Designing a minibinder against a bacterial UPF0102 protein

The chemical problem at this site is that greasy and charged groups sit side by side. Along a mostly helical surface, leucine, methionine and phenylalanine are interspersed with lysine, arginine, histidine and glutamine, so a binder has to cover nonpolar patches without stranding their polar neighbors. The target is the UPF0102 protein SAMN02745108_01709, and the binder is a helical protein of 77 residues. Nothing here has been measured: every structure and every effect on binding is a prediction.

Target sequence: MLSAKHDNKKKGRFAELHAMAFLQRKGCTILAKNYRYLNGELDIVAKDSQGTILFVEVKSVWTADKGSPASRITPQKQFRIWKTAAHFLHHHGGQNQKSRFDVICMDRSEGKAEIRYYTDAFIACRVIPEC

Starting binder: MKYTVEEAIEEVKKNRNNLIEVLVVLGDLYMQNPKDAEEFFKVYIKKDREFGRKIMTEFLKNVLGMDAEDIEKFLPN

Predicted structure:
């Protein structure tokens, strides 16, 4: 009955679930998941104990090169994430709300989830018209 | 994290008020062996029908991605 095969969508959902639990254990409140606006998506939106809104990208597969995850997010994707974050802030956080962009990388190997958390993984861009 | 079904039941009871933590336990159990997740729900619903059905619904929806019509067909009475 519940014996469906694993697929990439399920692995992605599991990674996001573990990332949300990780953030909660660090004292964050989860504000949204999979927030969409136009052609962009925010995987997780959270608020830390200092009131900073965190826009967290979740990666469920990590390459052999474990360098900075920011270098693997293209400028085009960073702009889409930033634009979606600006939309979120306009509707939910106010325009002067502190925020940043973080990355969580999760490798769900045999019986163990390994999480790496990178704060300020890419710089919030300059306002691109009316952020 | 690895769980026996009994360990998962105790962990869910401990985290009753934190749905994200409950779904992590259930997701880990499912990834380990989907039949263990099936047994978890059978046992849990027998002891606490309302909460057991609630967390099964949330699991099928948020972890397995099932729509509401299919979920209702899967829930035990």
């Amino acid at each position: 009955m519940l014996s469906a095969k694993h697929d990439n969508k399920k692995k992605g959902r599991f990674a996001e679930l573990h990332a949300m639990a990780f953030l909660q254990r660090k004292g964050c409140t989860i504000l949204a998941k999979n927030y969409r606006y136009l052609n962009g998506e925010l995987d997780i939106v959270a608020k830390d104990s200092q009131g900073t809104i965190l826009f967290v990208e979740v990666k469920s597969v990590w390459t052999a090169d474990k360098g900075s995850p920011a270098s693997r997010i293209t400028p085009q994707k960073q702009f889409r994430i930033w634009k979606t974050a600006a939309h979120f802030l306009h509707h939910h956080g106010g325009q002067n709300q502190k925020s940043r962009f973080d990355v969580i990388c999760m490798d769900r190997s045999e019986g163990k989830a390994e999480i790496r958390y990178y704060t300020d993984a890419f710089i919030a861009c300059r306002v691109i018209p009316e952020c | 994290m690895k769980y026996t079904v009994e360990e998962a039941i105790e962990e869910v009871k401990k985290n009753r008020n934190n749905l994200i933590e409950v779904l992590v336990v259930l997701g880990d159990l499912y990834m380990q062996n989907p039949k263990d997740a099936e047994e978890f729900f059978k046992v849990y619903i027998k002891k606490d029908r309302e909460f057991g059905r609630k967390i099964m619904t949330e699991f099928l929806k948020n972890v397995l991605g099932m729509d509401a019509e299919d979920i209702e067909k899967f829930l035990p009475n």

Each variant is compared with the parent sequence, meaning the best design up to that point. Changes are always in the binder.

The first variant combines V63A in helix 4 with F74Y in helix 5. The valine rests against target F14, and the phenylalanine against target M1. Predicted affinity rises, and both changes enter the parent sequence. The new residues keep the same partners, so the contacts don't explain the gain. Alanine may fit more comfortably beside the F14 ring, but the tyrosine could equally be responsible.

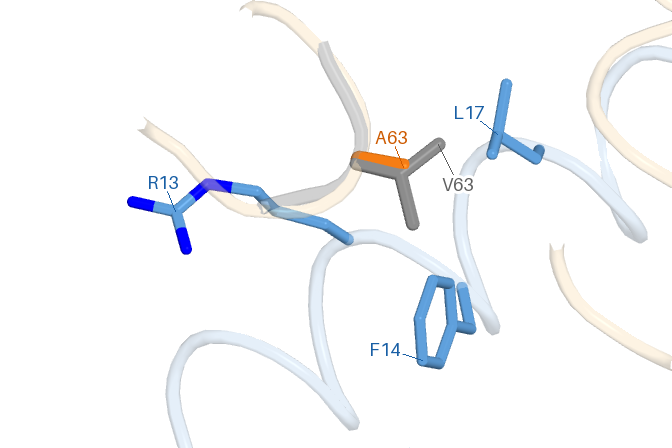
V63A near target R13, F14 and L17, with the old side chain in gray, the new one in orange and target residues in blue. Here and below, any dashes link polar atoms that lie close in one sampled model; the text follows the consensus of the predictions, so the two can differ.

Next, A63V and Y74L revisit those positions, which still touch target F14 and M1. Predicted affinity falls, so A63 and Y74 stay. Again the partners are unchanged. Both comparisons fit a preference for a small residue at 63, for tyrosine at 74, or for both.

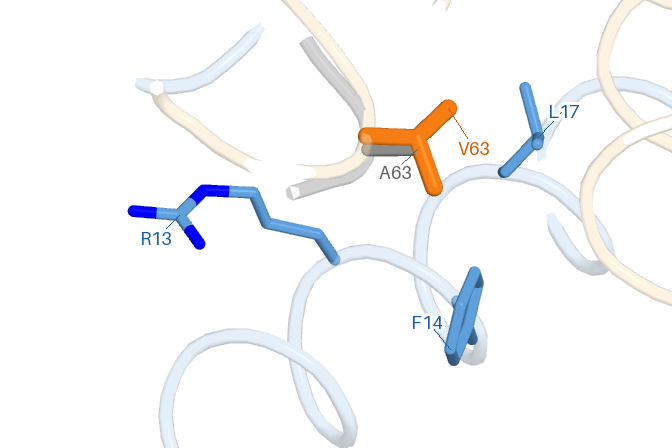
A63V with target R13, F14 and L17.

G27S adds a side chain in helix 2, where glycine only grazes target F14. Predicted affinity rises, and the serine is kept. It now sits against F14, while binder Y30 trades its contact with target H6 for K10 and moves its hydrogen bond from the backbone of target S3 to that of L2. Serine probably fills a small gap and helps the neighboring tyrosine settle.

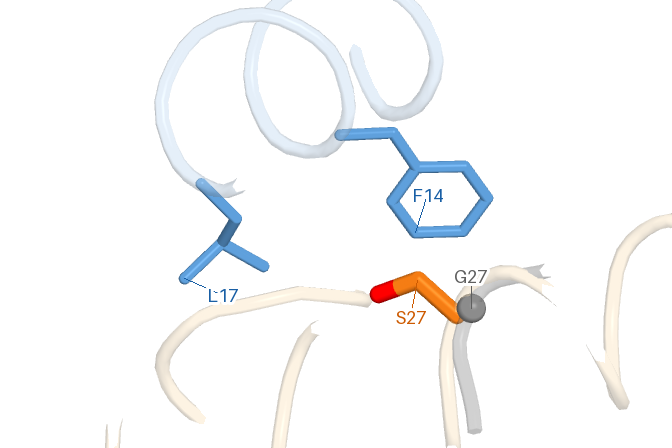
G27S with target F14 and L17.

I20V and A63I come together. In helix 2, I20 lies across target M20, A21, Q24 and I30, while A63 meets target F14. Predicted affinity falls sharply, and neither is kept. Valine no longer reaches target I30, and the new isoleucine touches target L17 in place of F14. Binder L64 also loses F14, and Y30 loses its hold on target K10 and the L2 backbone. Extra bulk at 63 may displace helix 4, though the shorter residue at 20 could contribute.

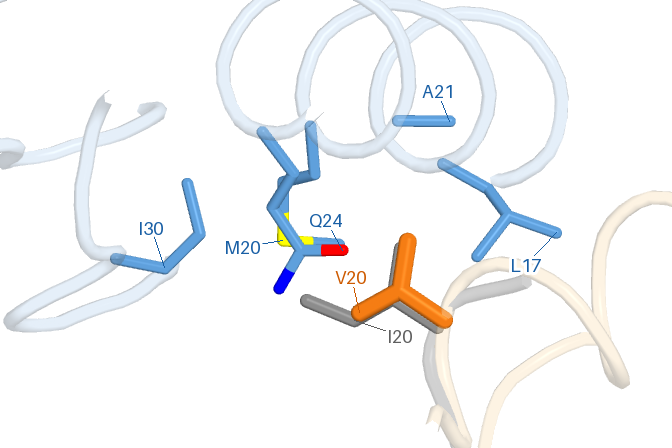
I20V with target L17, M20, A21, Q24 and I30.

M31L in helix 2 is paired with N62Q in helix 4. The methionine contacts target F14, and the asparagine skims target R13 and K33. Here predicted affinity rises, and both join the parent sequence. Leucine touches target W62 and R108 as well as F14, and glutamine hydrogen-bonds to K33. A branched hydrocarbon plausibly suits the space by those aromatic rings, and an extra methylene lets the amide reach the lysine. Either could account for the gain.

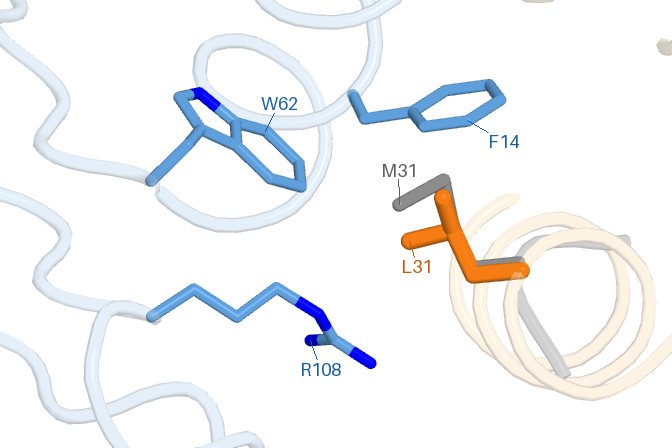
M31L with target F14, W62 and R108.

L31F and F41V alter the leucine bridging target F14, W62 and R108, and a helix 3 phenylalanine that covers target L2. The result is a steep fall in predicted affinity, and both are dropped. F31 picks up target K10 and K11 but leaves R108, and V41 loses touch with the target. Binder D28 loses its salt bridge to R108, Y30 loses K10, and L64 loses F14. The ring may crowd its neighbors while valine leaves L2 less covered.

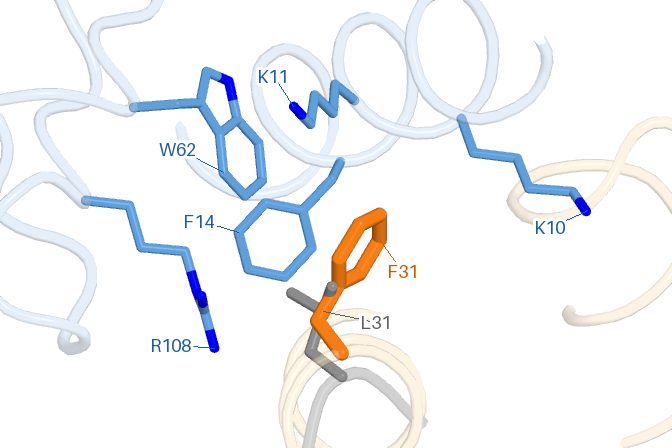
L31F with target K10, K11, F14, W62 and R108.

G65L replaces a loop glycine that just brushes target R13. Predicted affinity falls, so glycine stays. Leucine does reach target K9 and R13, but binder Y30 loses target K10. A greasy group may gain little between charged residues, and the loop may need backbone angles that glycine adopts most easily.

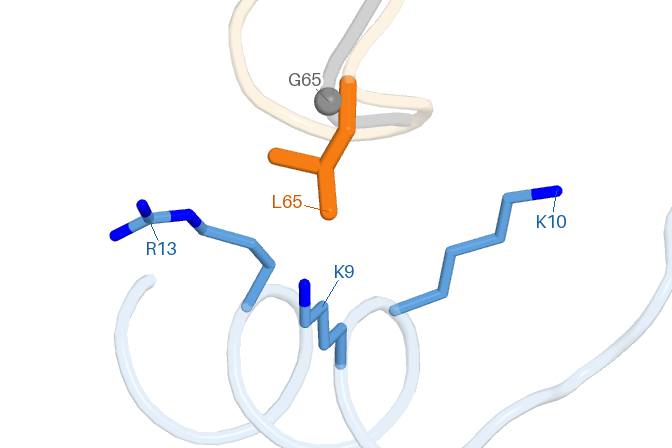
G65L with target K9, K10 and R13.

E21D and L31A shorten two helix 2 residues: the glutamate salt-bridged to target R25, and the leucine against target F14, W62 and R108. Predicted affinity falls a long way, and the pair is discarded. Aspartate preserves the bridge, but alanine touches only F14, and binder D28 no longer pairs with R108. That makes the lost leucine the likelier cause, although aspartate is also a poorer helix former than glutamate.

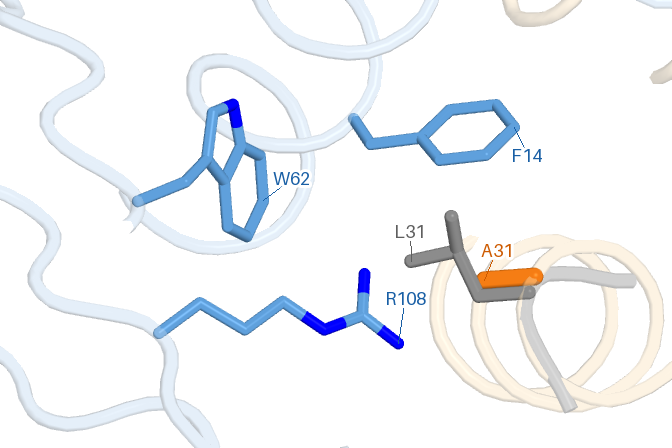
L31A with target F14, W62 and R108.

I9L changes a helix 1 residue with no lasting target contact. Predicted affinity holds about level, and the parent sequence keeps I9. Leucine stays clear of the target too, and presumably serves the fold about as well.

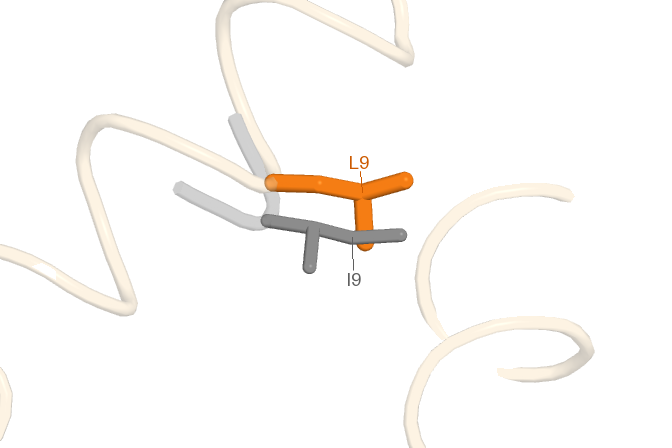
I9L, with no target residue close enough to draw.

F40L is in helix 3, where the phenylalanine, unlike its neighbor F41, doesn't engage the target. There is little change in predicted affinity, and F40 stays. The leucine also makes no stable contact, which suggests that binding doesn't depend on this ring.

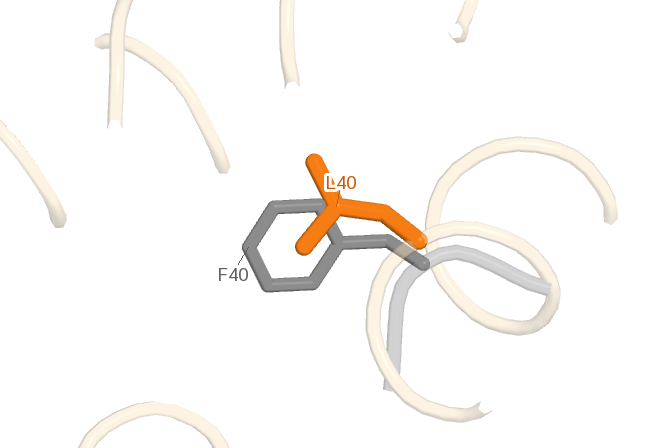
F40L, with no target residue within drawing range.

S27M and Y30F both lie in helix 2. The serine touches target F14, and the tyrosine lies against target L2, K10 and F14 while hydrogen-bonding to the L2 backbone. Predicted affinity falls heavily, and neither is adopted. Methionine spreads over target F14, L17 and H18, but F30 retains only F14. Removing the hydroxyl necessarily removes its hydrogen bond, and the long methionine may also wedge the helices apart.

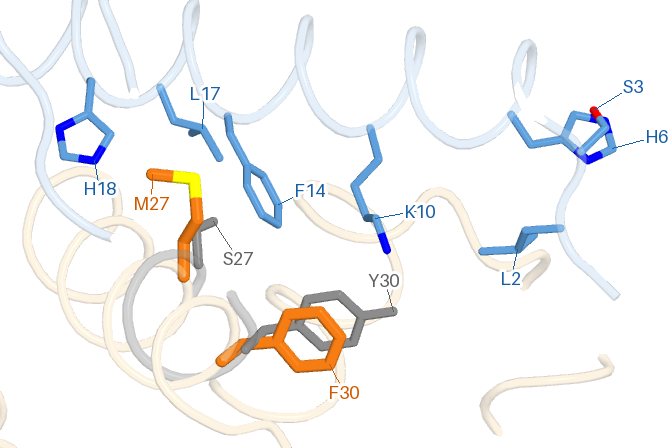
Y30F and S27M with target L2, S3, H6, K10, F14, L17 and H18.

I20V now appears with V24N, also in helix 2. I20 covers target M20, A21 and Q24, and V24 sits against target L17 and H18. Predicted affinity falls drastically, and the parent sequence stands. This variant can't be placed reliably on the target, so there are no new contacts to interpret. Trimming one hydrophobic residue and making the other polar plausibly undermines their shared patch.

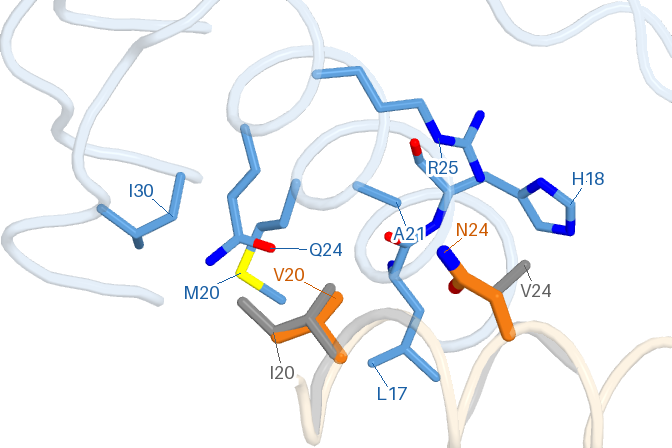
I20V and V24N, laid onto the earlier design's pose, with target L17, H18, M20, A21, Q24, R25 and I30.

N18L and G65D change two loop residues: an asparagine hydrogen-bonded to target Q24, and the glycine at the edge of target R13. A large fall in predicted affinity rules the pair out. Leucine can't make the hydrogen bond and loses contact. Aspartate forms salt bridges with target K9 and R13, yet binder Y30 loses target K10, as it does with G65L. Exposed ion pairs may be too little to pay for a lost hydrogen bond and a disturbed loop.

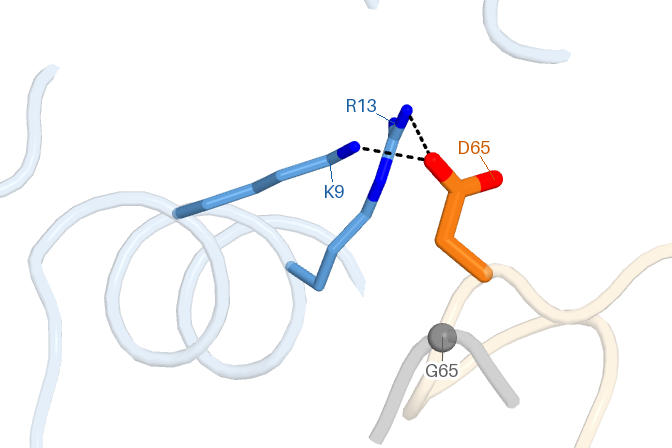
G65D with target K9 and R13.

E38M replaces a helix 3 glutamate that rests on target L2 and hydrogen-bonds to the backbone of M1 and L2. Predicted affinity falls, and E38 remains. Methionine finds no consistent partner, binder Y30 loses contact with target L2 and K10, and Y74 loses M1. The carboxylate probably holds the target's N-terminus where the binder's aromatic residues can meet it.

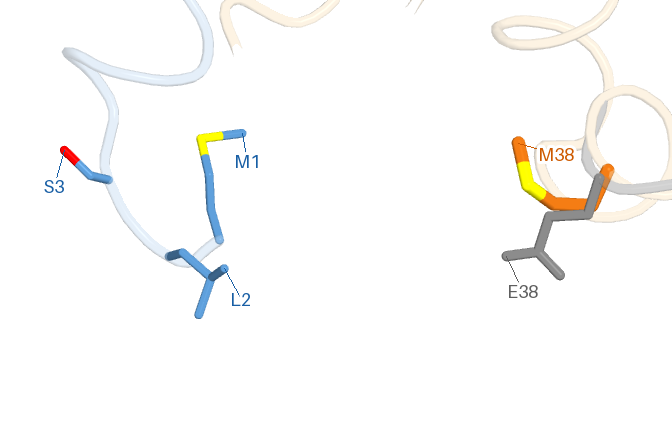
E38M with target M1, L2 and S3.

K47E reverses a charge in helix 3, at a lysine with no regular target partner. Predicted affinity is essentially unchanged, and K47 stays. Glutamate finds no partner either, and is probably too distant to profit from the site's positive charge.

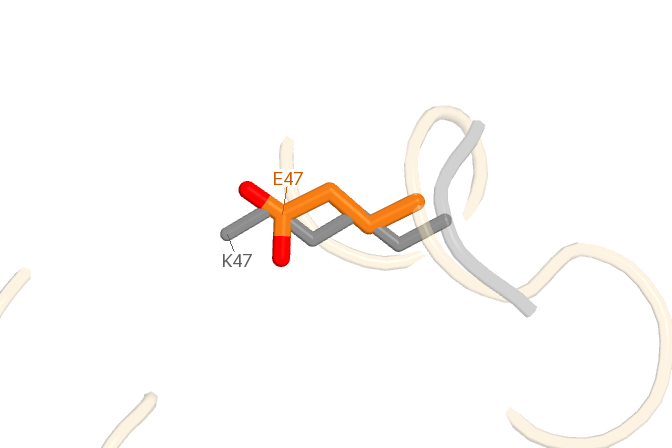
K47E, with no target residue near enough to show.

E38A and L64F alter the glutamate bound to the backbone of target M1 and L2, and a helix 4 leucine against target K10 and F14. Predicted affinity falls markedly, so both are left out. Alanine disengages, and again binder Y30 loses L2 and Y74 loses M1. F64 keeps K10 but not F14. The repeated N-terminal losses support an anchoring role for E38, and a poorly fitting ring at 64 may add to the cost.

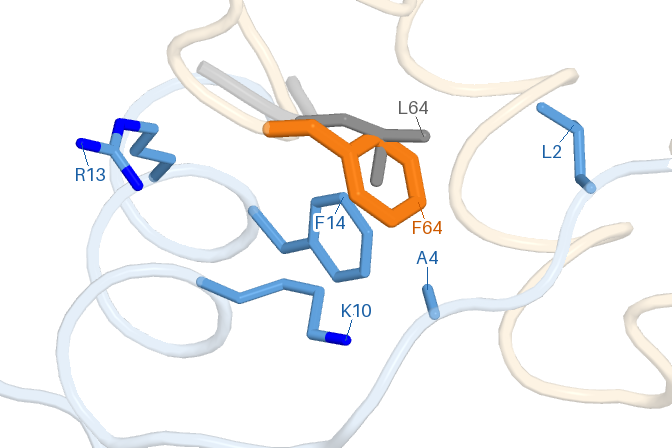
L64F with target L2, A4, K10, R13 and F14.

I20N and E21N replace the isoleucine over target M20, A21 and Q24 and the glutamate paired with target R25. Down goes predicted affinity, by a wide margin, and neither is retained. N20 hydrogen-bonds to Q24 but leaves M20 and A21, while binder N18 loses its own bond to Q24. N21 only grazes A21 and R25. In effect, the variant seems to give up hydrophobic cover and a salt bridge merely to relocate a hydrogen bond.

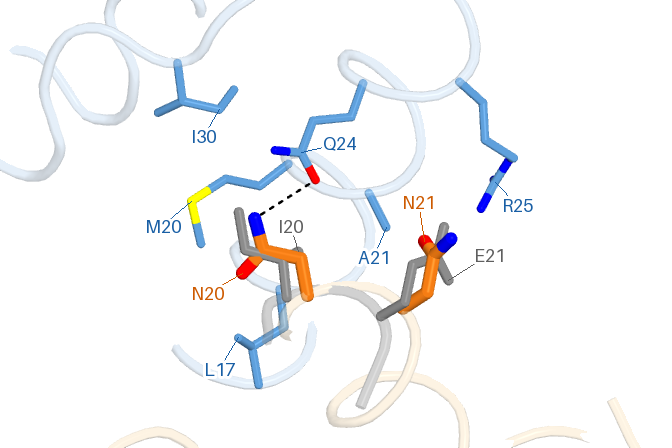
I20N and E21N with target L17, M20, A21, Q24, R25 and I30.

V24H and M66S change the valine against target L17 and H18, and a loop methionine in glancing contact with target K5. Predicted affinity falls substantially, and both are rejected. Histidine leaves L17, touches H18 and A21, and hydrogen-bonds to target R25, while serine makes no lasting contact. Elsewhere, binder I20 gains target I30, F59 gains F14, and the Q62 backbone bonds to R13. However, binder D28 loses its hydrogen bond to H18, E38 loses its bond to the L2 backbone, and L31 leaves R108. The bulky, polar ring probably shifts the whole binder, though M66S isn't tested separately.

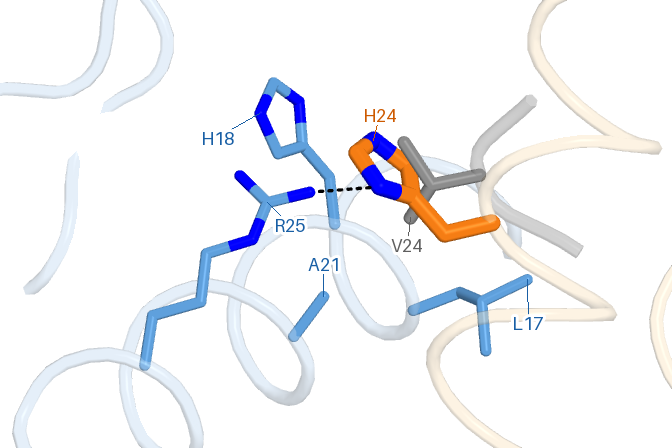
V24H with target L17, H18, A21 and R25.

The best design overall carries G27S, M31L, N62Q, V63A and F74Y. Its predicted affinity is far above that of the starting binder, and its interface is modelled with confidence.

Final binder: MKYTVEEAIEEVKKNRNNLIEVLVVLSDLYLQNPKDAEEFFKVYIKKDREFGRKIMTEFLKQALGMDAEDIEKYLPN

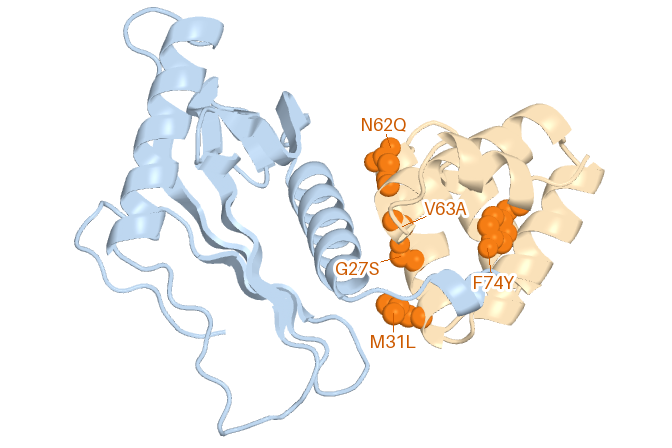
The final complex, with the target in pale blue, the binder in pale orange and side chains that differ from the start as orange spheres.

For this target, the predictions favor an interface carried mainly by binder helix 2. Aliphatic residues at binder 20, 23 and 24 cover the patch around target L17, M20 and A21. Target F14 is surrounded by small residues at binder 27 and 63, leucines at 31 and 64, and Y30. At the target's N-terminus, the predictions favor backbone hydrogen bonds from binder E38 and Y30, with aromatic cover from F41 and Y74. Polar partners complete the site: binder N18 with target Q24, E21 with R25, D28 with H18 and R108, and Q62 with K33.

They disfavor replacing E38 or G65. Variants with polar residues at binder 20 or 24, bulky ones at 27 or 63, or a much larger or smaller one at 31 also fare poorly, though that evidence comes from paired changes. Binder positions 9, 40 and 47 tolerate the changes tried. Throughout, a new contact is a poor bargain in these models when it comes at the expense of those around target L2, K10 and F14.